# Reading a nanobody interface on a PemK/MazF toxin

The target is a PemK/MazF family toxin from a type II toxin-antitoxin system of *Janibacter melonis*. The site combines a strand, a neighbouring helix and nearby loops. Every structure and outcome here comes from computation, with no binding measured.

Target: MSTGEVVWAWVPFEEDHRRGKDRPALVIGADGPWLLGLPMTSQDHDLDEAQERRAGRQWVDVGSGDWDRRRRRSEARLDRVVRLDPARVRRAGGTVDRAAYDAVLVALGAVRRGEPYDDDPV

Starting nanobody: QVKLEESGGGLVQAGGSLRLSCAASERILSIGTRAWFRQAPGAEREFVAVIIPVLDRIYYADSVKGRFTISRDNAKVTVYLQMNNLKREDTAVYFCAVSRSLLLNFKPENFPYWGQGTQVTVSS

Numbering is sequential along each chain. The binder's CDR3 runs along target residues Ile28 to Asp31, while CDR1 and CDR2 meet the helix around target Leu105. Substitutions are always in the binder, and each mutant is compared with the baseline, the best design so far.

## 1. R100L + L103F

Binder Arg100 forms a salt bridge with target Asp102 but sits near the like-charged target Arg98, while binder Leu103 grazes target Ala30. What happens when they become leucine and phenylalanine?

Predicted binding is unchanged, and the baseline stays. Leu100 keeps a hydrogen bond to target Tyr101 through the backbone and packs against target Leu105. Phe103 meets target Thr3, Gly29 and Ala30. Added packing and relieved repulsion may offset the lost salt bridge.

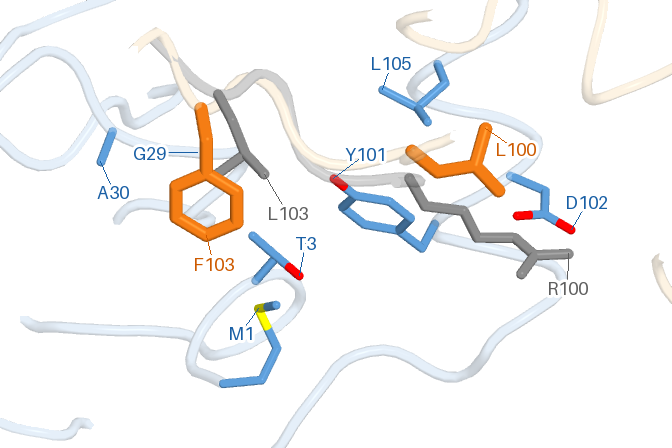
R100L + L103F near target Thr3, Ala30, Asp102 and Leu105, with old side chains gray, new ones orange and target residues blue. Only one of the repeated predictions is pictured each time, with dashes for its possible hydrogen bonds; the discussion ignores those that don't recur across predictions.

## 2. L103I + N105S

Binder Leu103 and Asn105 both brush target Ala30, and Asn105 also brushes target Gly32. How do isoleucine and serine fare here?

They bring a large predicted loss, with no reliable placement of the binder. Such light contacts do not explain it, though either substitution might alter the shape of CDR3.

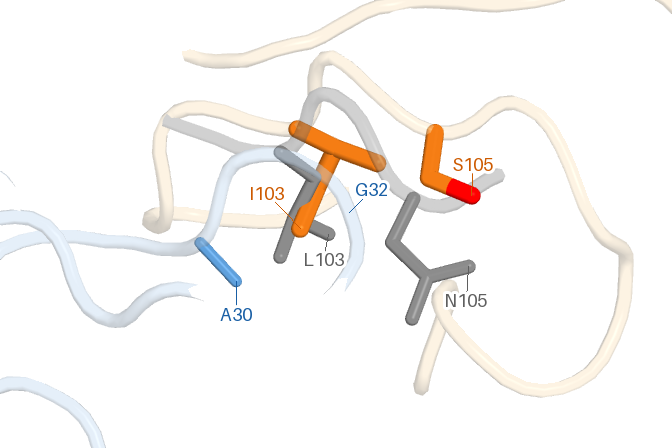
L103I + N105S beside target Ala30 and Gly32.

## 3. I28F + R57L

Binder Ile28 rests against target Asp102, and binder Arg57 skims target Pro116 and Tyr117. What follows from adding a ring and removing a charge?

Predicted binding is sharply reduced, and the model finds no convincing pose. Phenylalanine may crowd the helix, but its effect cannot be separated from that of R57L.

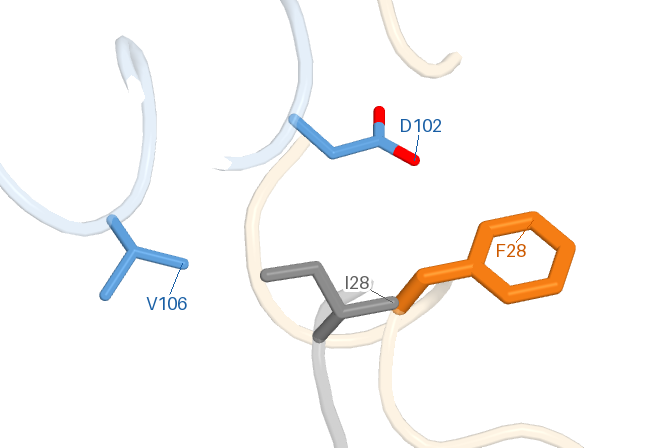
I28F near target Asp102 and Val106.

## 4. L55T + L104Y

Binder Leu55 lightly touches target Arg112 and Gly114. Binder Leu104 packs against target Asp31 and shares a backbone hydrogen bond with target Ala30. How do more polar replacements compare?

The pair is predicted to be very harmful, leaving the pose uncertain. Tyrosine could disturb the backbone pairing, although Thr55 may also contribute.

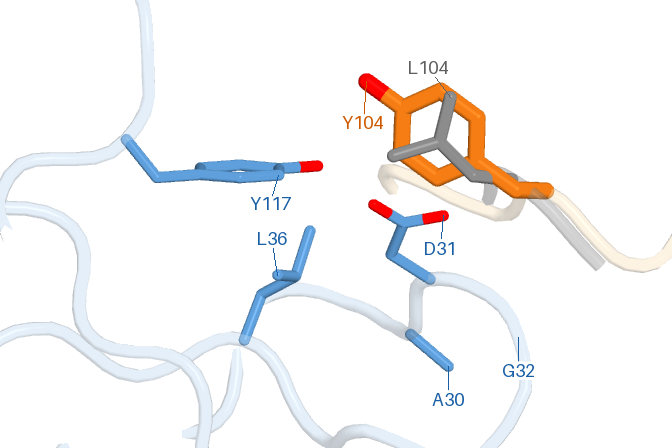
L104Y near target Ala30, Asp31 and Gly32.

## 5. R100I + L102V

Binder Arg100 pairs with target Asp102. Binder Leu102 makes backbone hydrogen bonds with target Ile28 and Ala30 and packs against target Ile28 and Leu105. What do two beta-branched side chains do?

Predicted binding is greatly reduced, with no dependable pose. Since mutant 1 tolerates losing the arginine, the salt bridge alone is an unlikely explanation. Branching next to the backbone or valine's shorter reach may matter more.

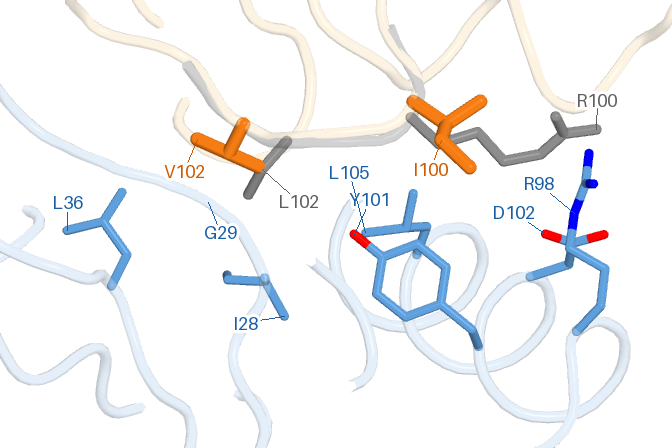
R100I + L102V among target Ile28, Tyr101, Asp102 and Leu105.

## 6. S99H

Binder Ser99 has no lasting contact with the target. What does histidine do in its place?

This single substitution gives a large predicted loss and no trustworthy pose. Contacts offer no explanation, but the base of CDR3 may lack room for a ring.

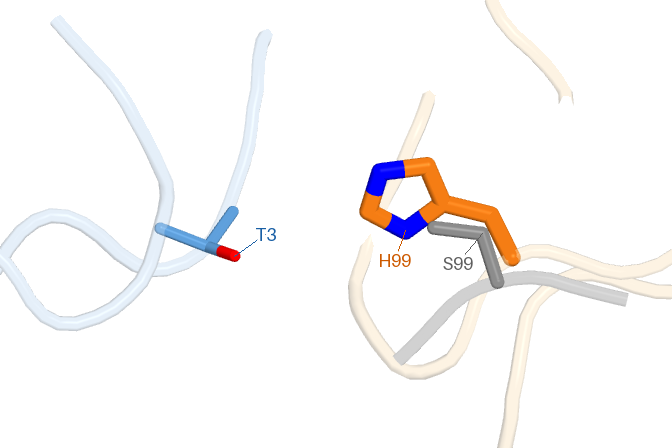
S99H near target Thr3.

## 7. L102D + Y113M

Binder Leu102 lies against target Ile28 and Leu105, whereas binder Tyr113 makes no consistent contact. What is the effect of aspartate and methionine?

Predicted binding is much reduced, and the binder cannot be placed confidently. Burying a charge among hydrophobic side chains is probably costly, though Y113M is not tested alone.

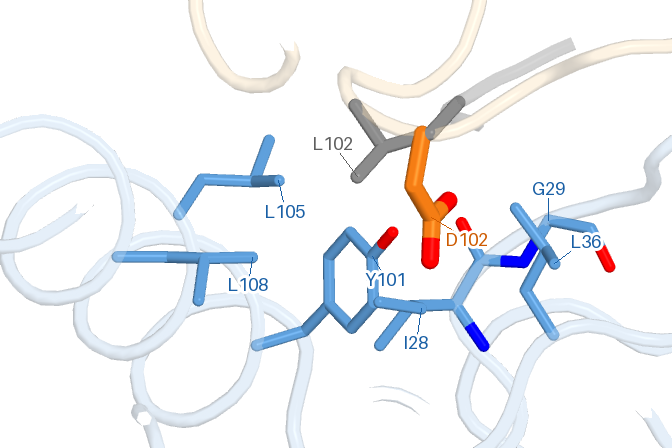
L102D, laid onto the earlier design's pose, near target Ile28, Leu36 and Leu105.

## 8. L102I

Isoleucine matches binder Leu102 in size and hydrophobicity. How does it compare against target Ile28 and Leu105?

It is predicted to be very harmful, and no clear pose emerges. With only one substitution present, this suggests that the position reads side-chain shape as well as hydrophobicity.

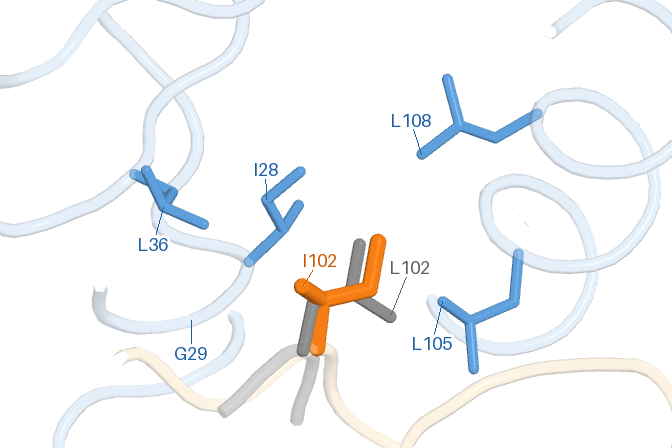
L102I, laid onto the earlier design's pose, near target Ile28, Gly29 and Leu105.

## 9. S101N + L102K

Binder Ser101 touches and hydrogen-bonds to target Thr3, next to binder Leu102 on the target strand. What do asparagine and lysine bring?

The result is a large predicted loss, without a credible pose. Lysine, like aspartate, probably suits Leu102's hydrophobic surroundings poorly. Asparagine's share is unknown.

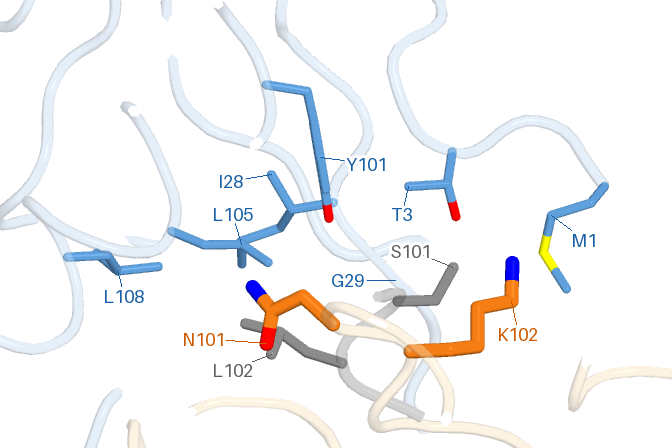
S101N + L102K, laid onto the earlier design's pose, near target Thr3, Ile28 and Leu105.

## 10. I28L + L102I

Binder Ile28 contacts target Asp102, and binder Leu102 contacts target Ile28 and Leu105. What if each becomes its isomer?

Predicted binding is reduced, again with an unresolved pose. L102I could account for the loss, and the milder drop than in mutant 8 is weak evidence for any benefit from I28L.

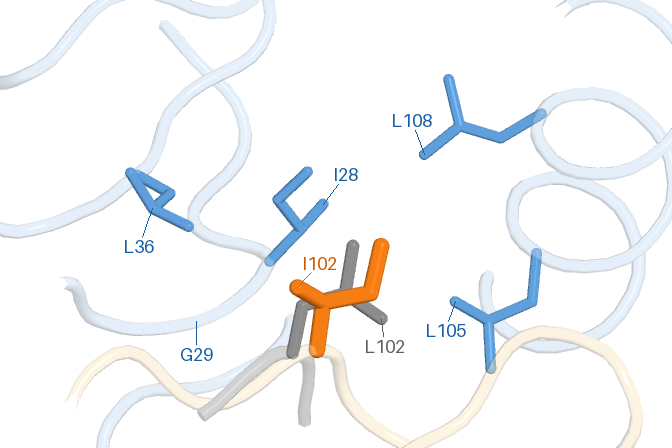
L102I, laid onto the earlier design's pose, near target Ile28, Leu36 and Leu105.

## 11. S101Q

Binder Ser101 hydrogen-bonds to target Thr3. What changes with the longer glutamine?

Predicted binding is improved, and S101Q enters the baseline. Gln101 trades Thr3 for packing against target Ile28 and Gly29, while binder Asn105 settles against target Gly32. The extra reach appears to seat CDR3 more fully along the strand.

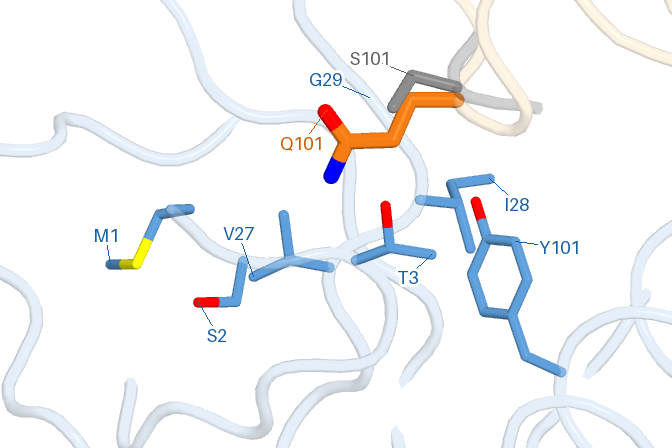
S101Q near target Met1, Thr3, Ile28 and Gly29.

## 12. S99H

Binder Ser99 still makes no persistent target contact. How does histidine fare with Gln101 nearby?

Once more there is a large predicted loss and no reliable pose. The repeat supports the inference that this position helps shape the loop.

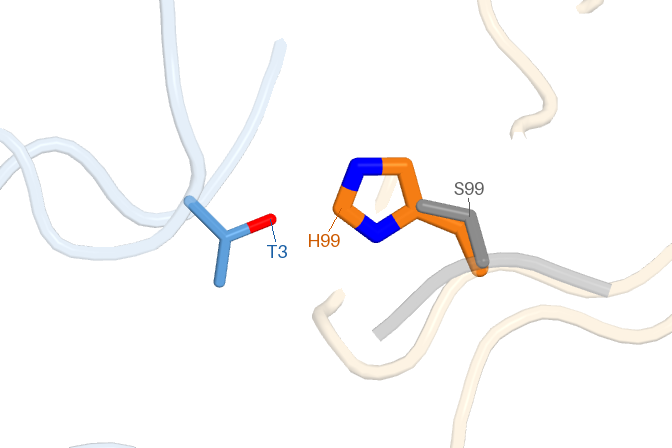
S99H, laid onto the earlier design's pose, near target Thr3.

## 13. I31Y + D56S

Binder Ile31 packs against target Leu105 and Val106, and binder Asp56 grazes target Gly114. What comes of tyrosine and serine?

Together they give a predicted gain and join the baseline. Both keep the old contacts, although binder Leu102 stops packing against target Leu105. Tyrosine's broad ring may cover the helix better, but neither substitution is isolated.

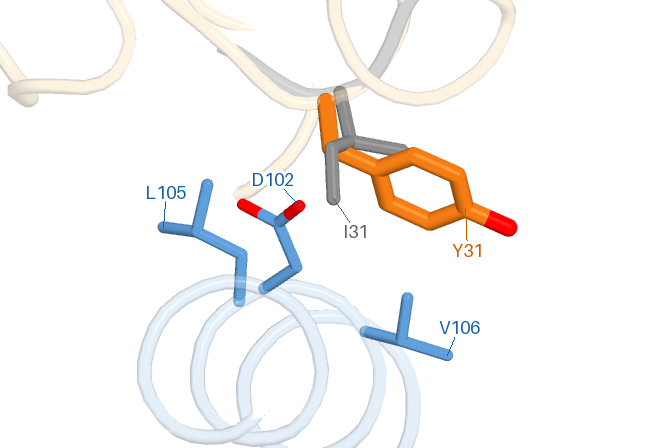
I31Y beside target Asp102, Leu105 and Val106.

## 14. L104H + N105T

Binder Leu104 engages target Ala30 and Asp31, and binder Asn105 rests on target Gly32. How does this stretch respond to histidine and threonine?

Predicted binding is strongly reduced. Yet His104 retains both contacts, and Thr105 hydrogen-bonds to the backbone of target Gly32, so contacts do not explain the loss. As with mutant 4, a polar ring at binder position 104 is one possible cause.

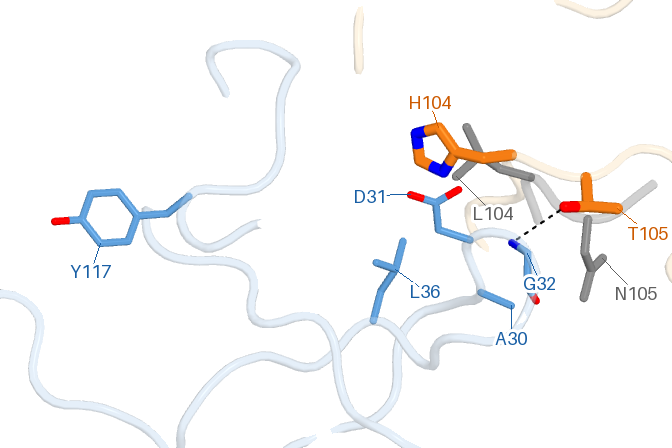
L104H + N105T near target Ala30, Asp31 and Gly32.

## 15. S56D + P112D

Binder Ser56 just reaches target Gly114, and binder Pro112 has no stable contact. What do two aspartates do?

The pair is predicted to be helpful and becomes part of the baseline, restoring the original Asp56. That residue makes no regular contact, and Asp112 only brushes target Thr3. These contacts explain little, though replacing proline might let CDR3 settle differently.

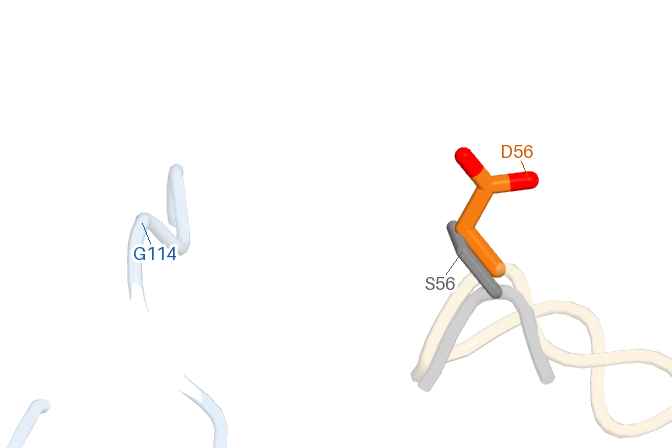
S56D near target Gly114.

## 16. R34V

Binder Arg34 has no sustained contact with the target. What happens when it becomes valine?

Predicted binding is reduced, so the baseline stands. Val34 also stays clear of the target, but binder Tyr31 gains packing and a hydrogen bond with target Asp102 as binder Ile28 loses that partner. Binder Leu55 gains contact with target Pro116. Arg34 may therefore help position the loops.

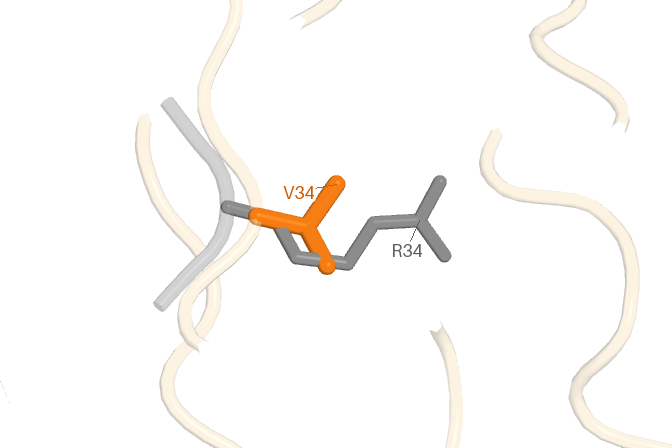
R34V, with no target residue close enough to be drawn.

## What this target asks of a binder

The best design is mutant 15, carrying I31Y + S101Q + P112D. Its predicted binding is greatly improved over the start, and its modelled interface is moderately confident.

Final nanobody: QVKLEESGGGLVQAGGSLRLSCAASERILSYGTRAWFRQAPGAEREFVAVIIPVLDRIYYADSVKGRFTISRDNAKVTVYLQMNNLKREDTAVYFCAVSRQLLLNFKPENFDYWGQGTQVTVSS

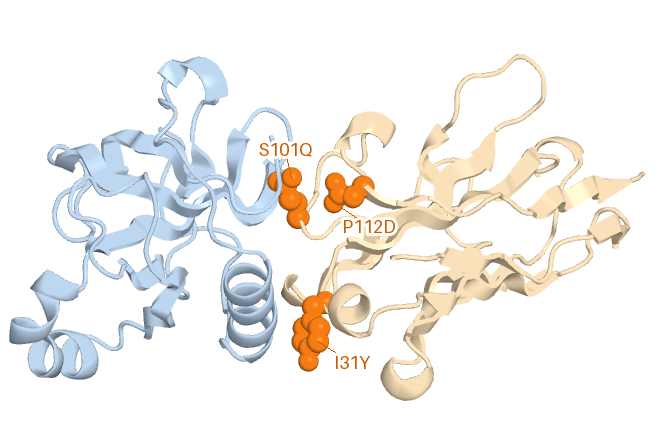
The final complex, with the target pale blue, the binder pale orange and side chains that differ from the start as orange spheres.

The predictions favor a CDR3 whose backbone pairs with target Ile28 and Ala30, using leucines at binder positions 102 and 104. Beside them, they favor glutamine at 101, which packs against target Ile28 and Gly29 and, in the final model, hydrogen-bonds to the backbone of target Met1.

On the helix, the favored design uses largely hydrophobic side chains: binder Tyr31 covers target Leu105 and Val106, binder Val54 meets target Leu108 and Gly109, and binder Ile28 rests on target Asp102. Binder Arg100 supplies a salt bridge to that aspartate, though leucine is tolerated alongside Phe103.

The predictions argue against isoleucine at binder position 102, histidine at 99 and valine at 34. On evidence from paired substitutions only, they also disfavor valine or a charge at 102 and polar rings at 104. Even away from direct contacts, they favor preserving residues that may hold the loops in shape.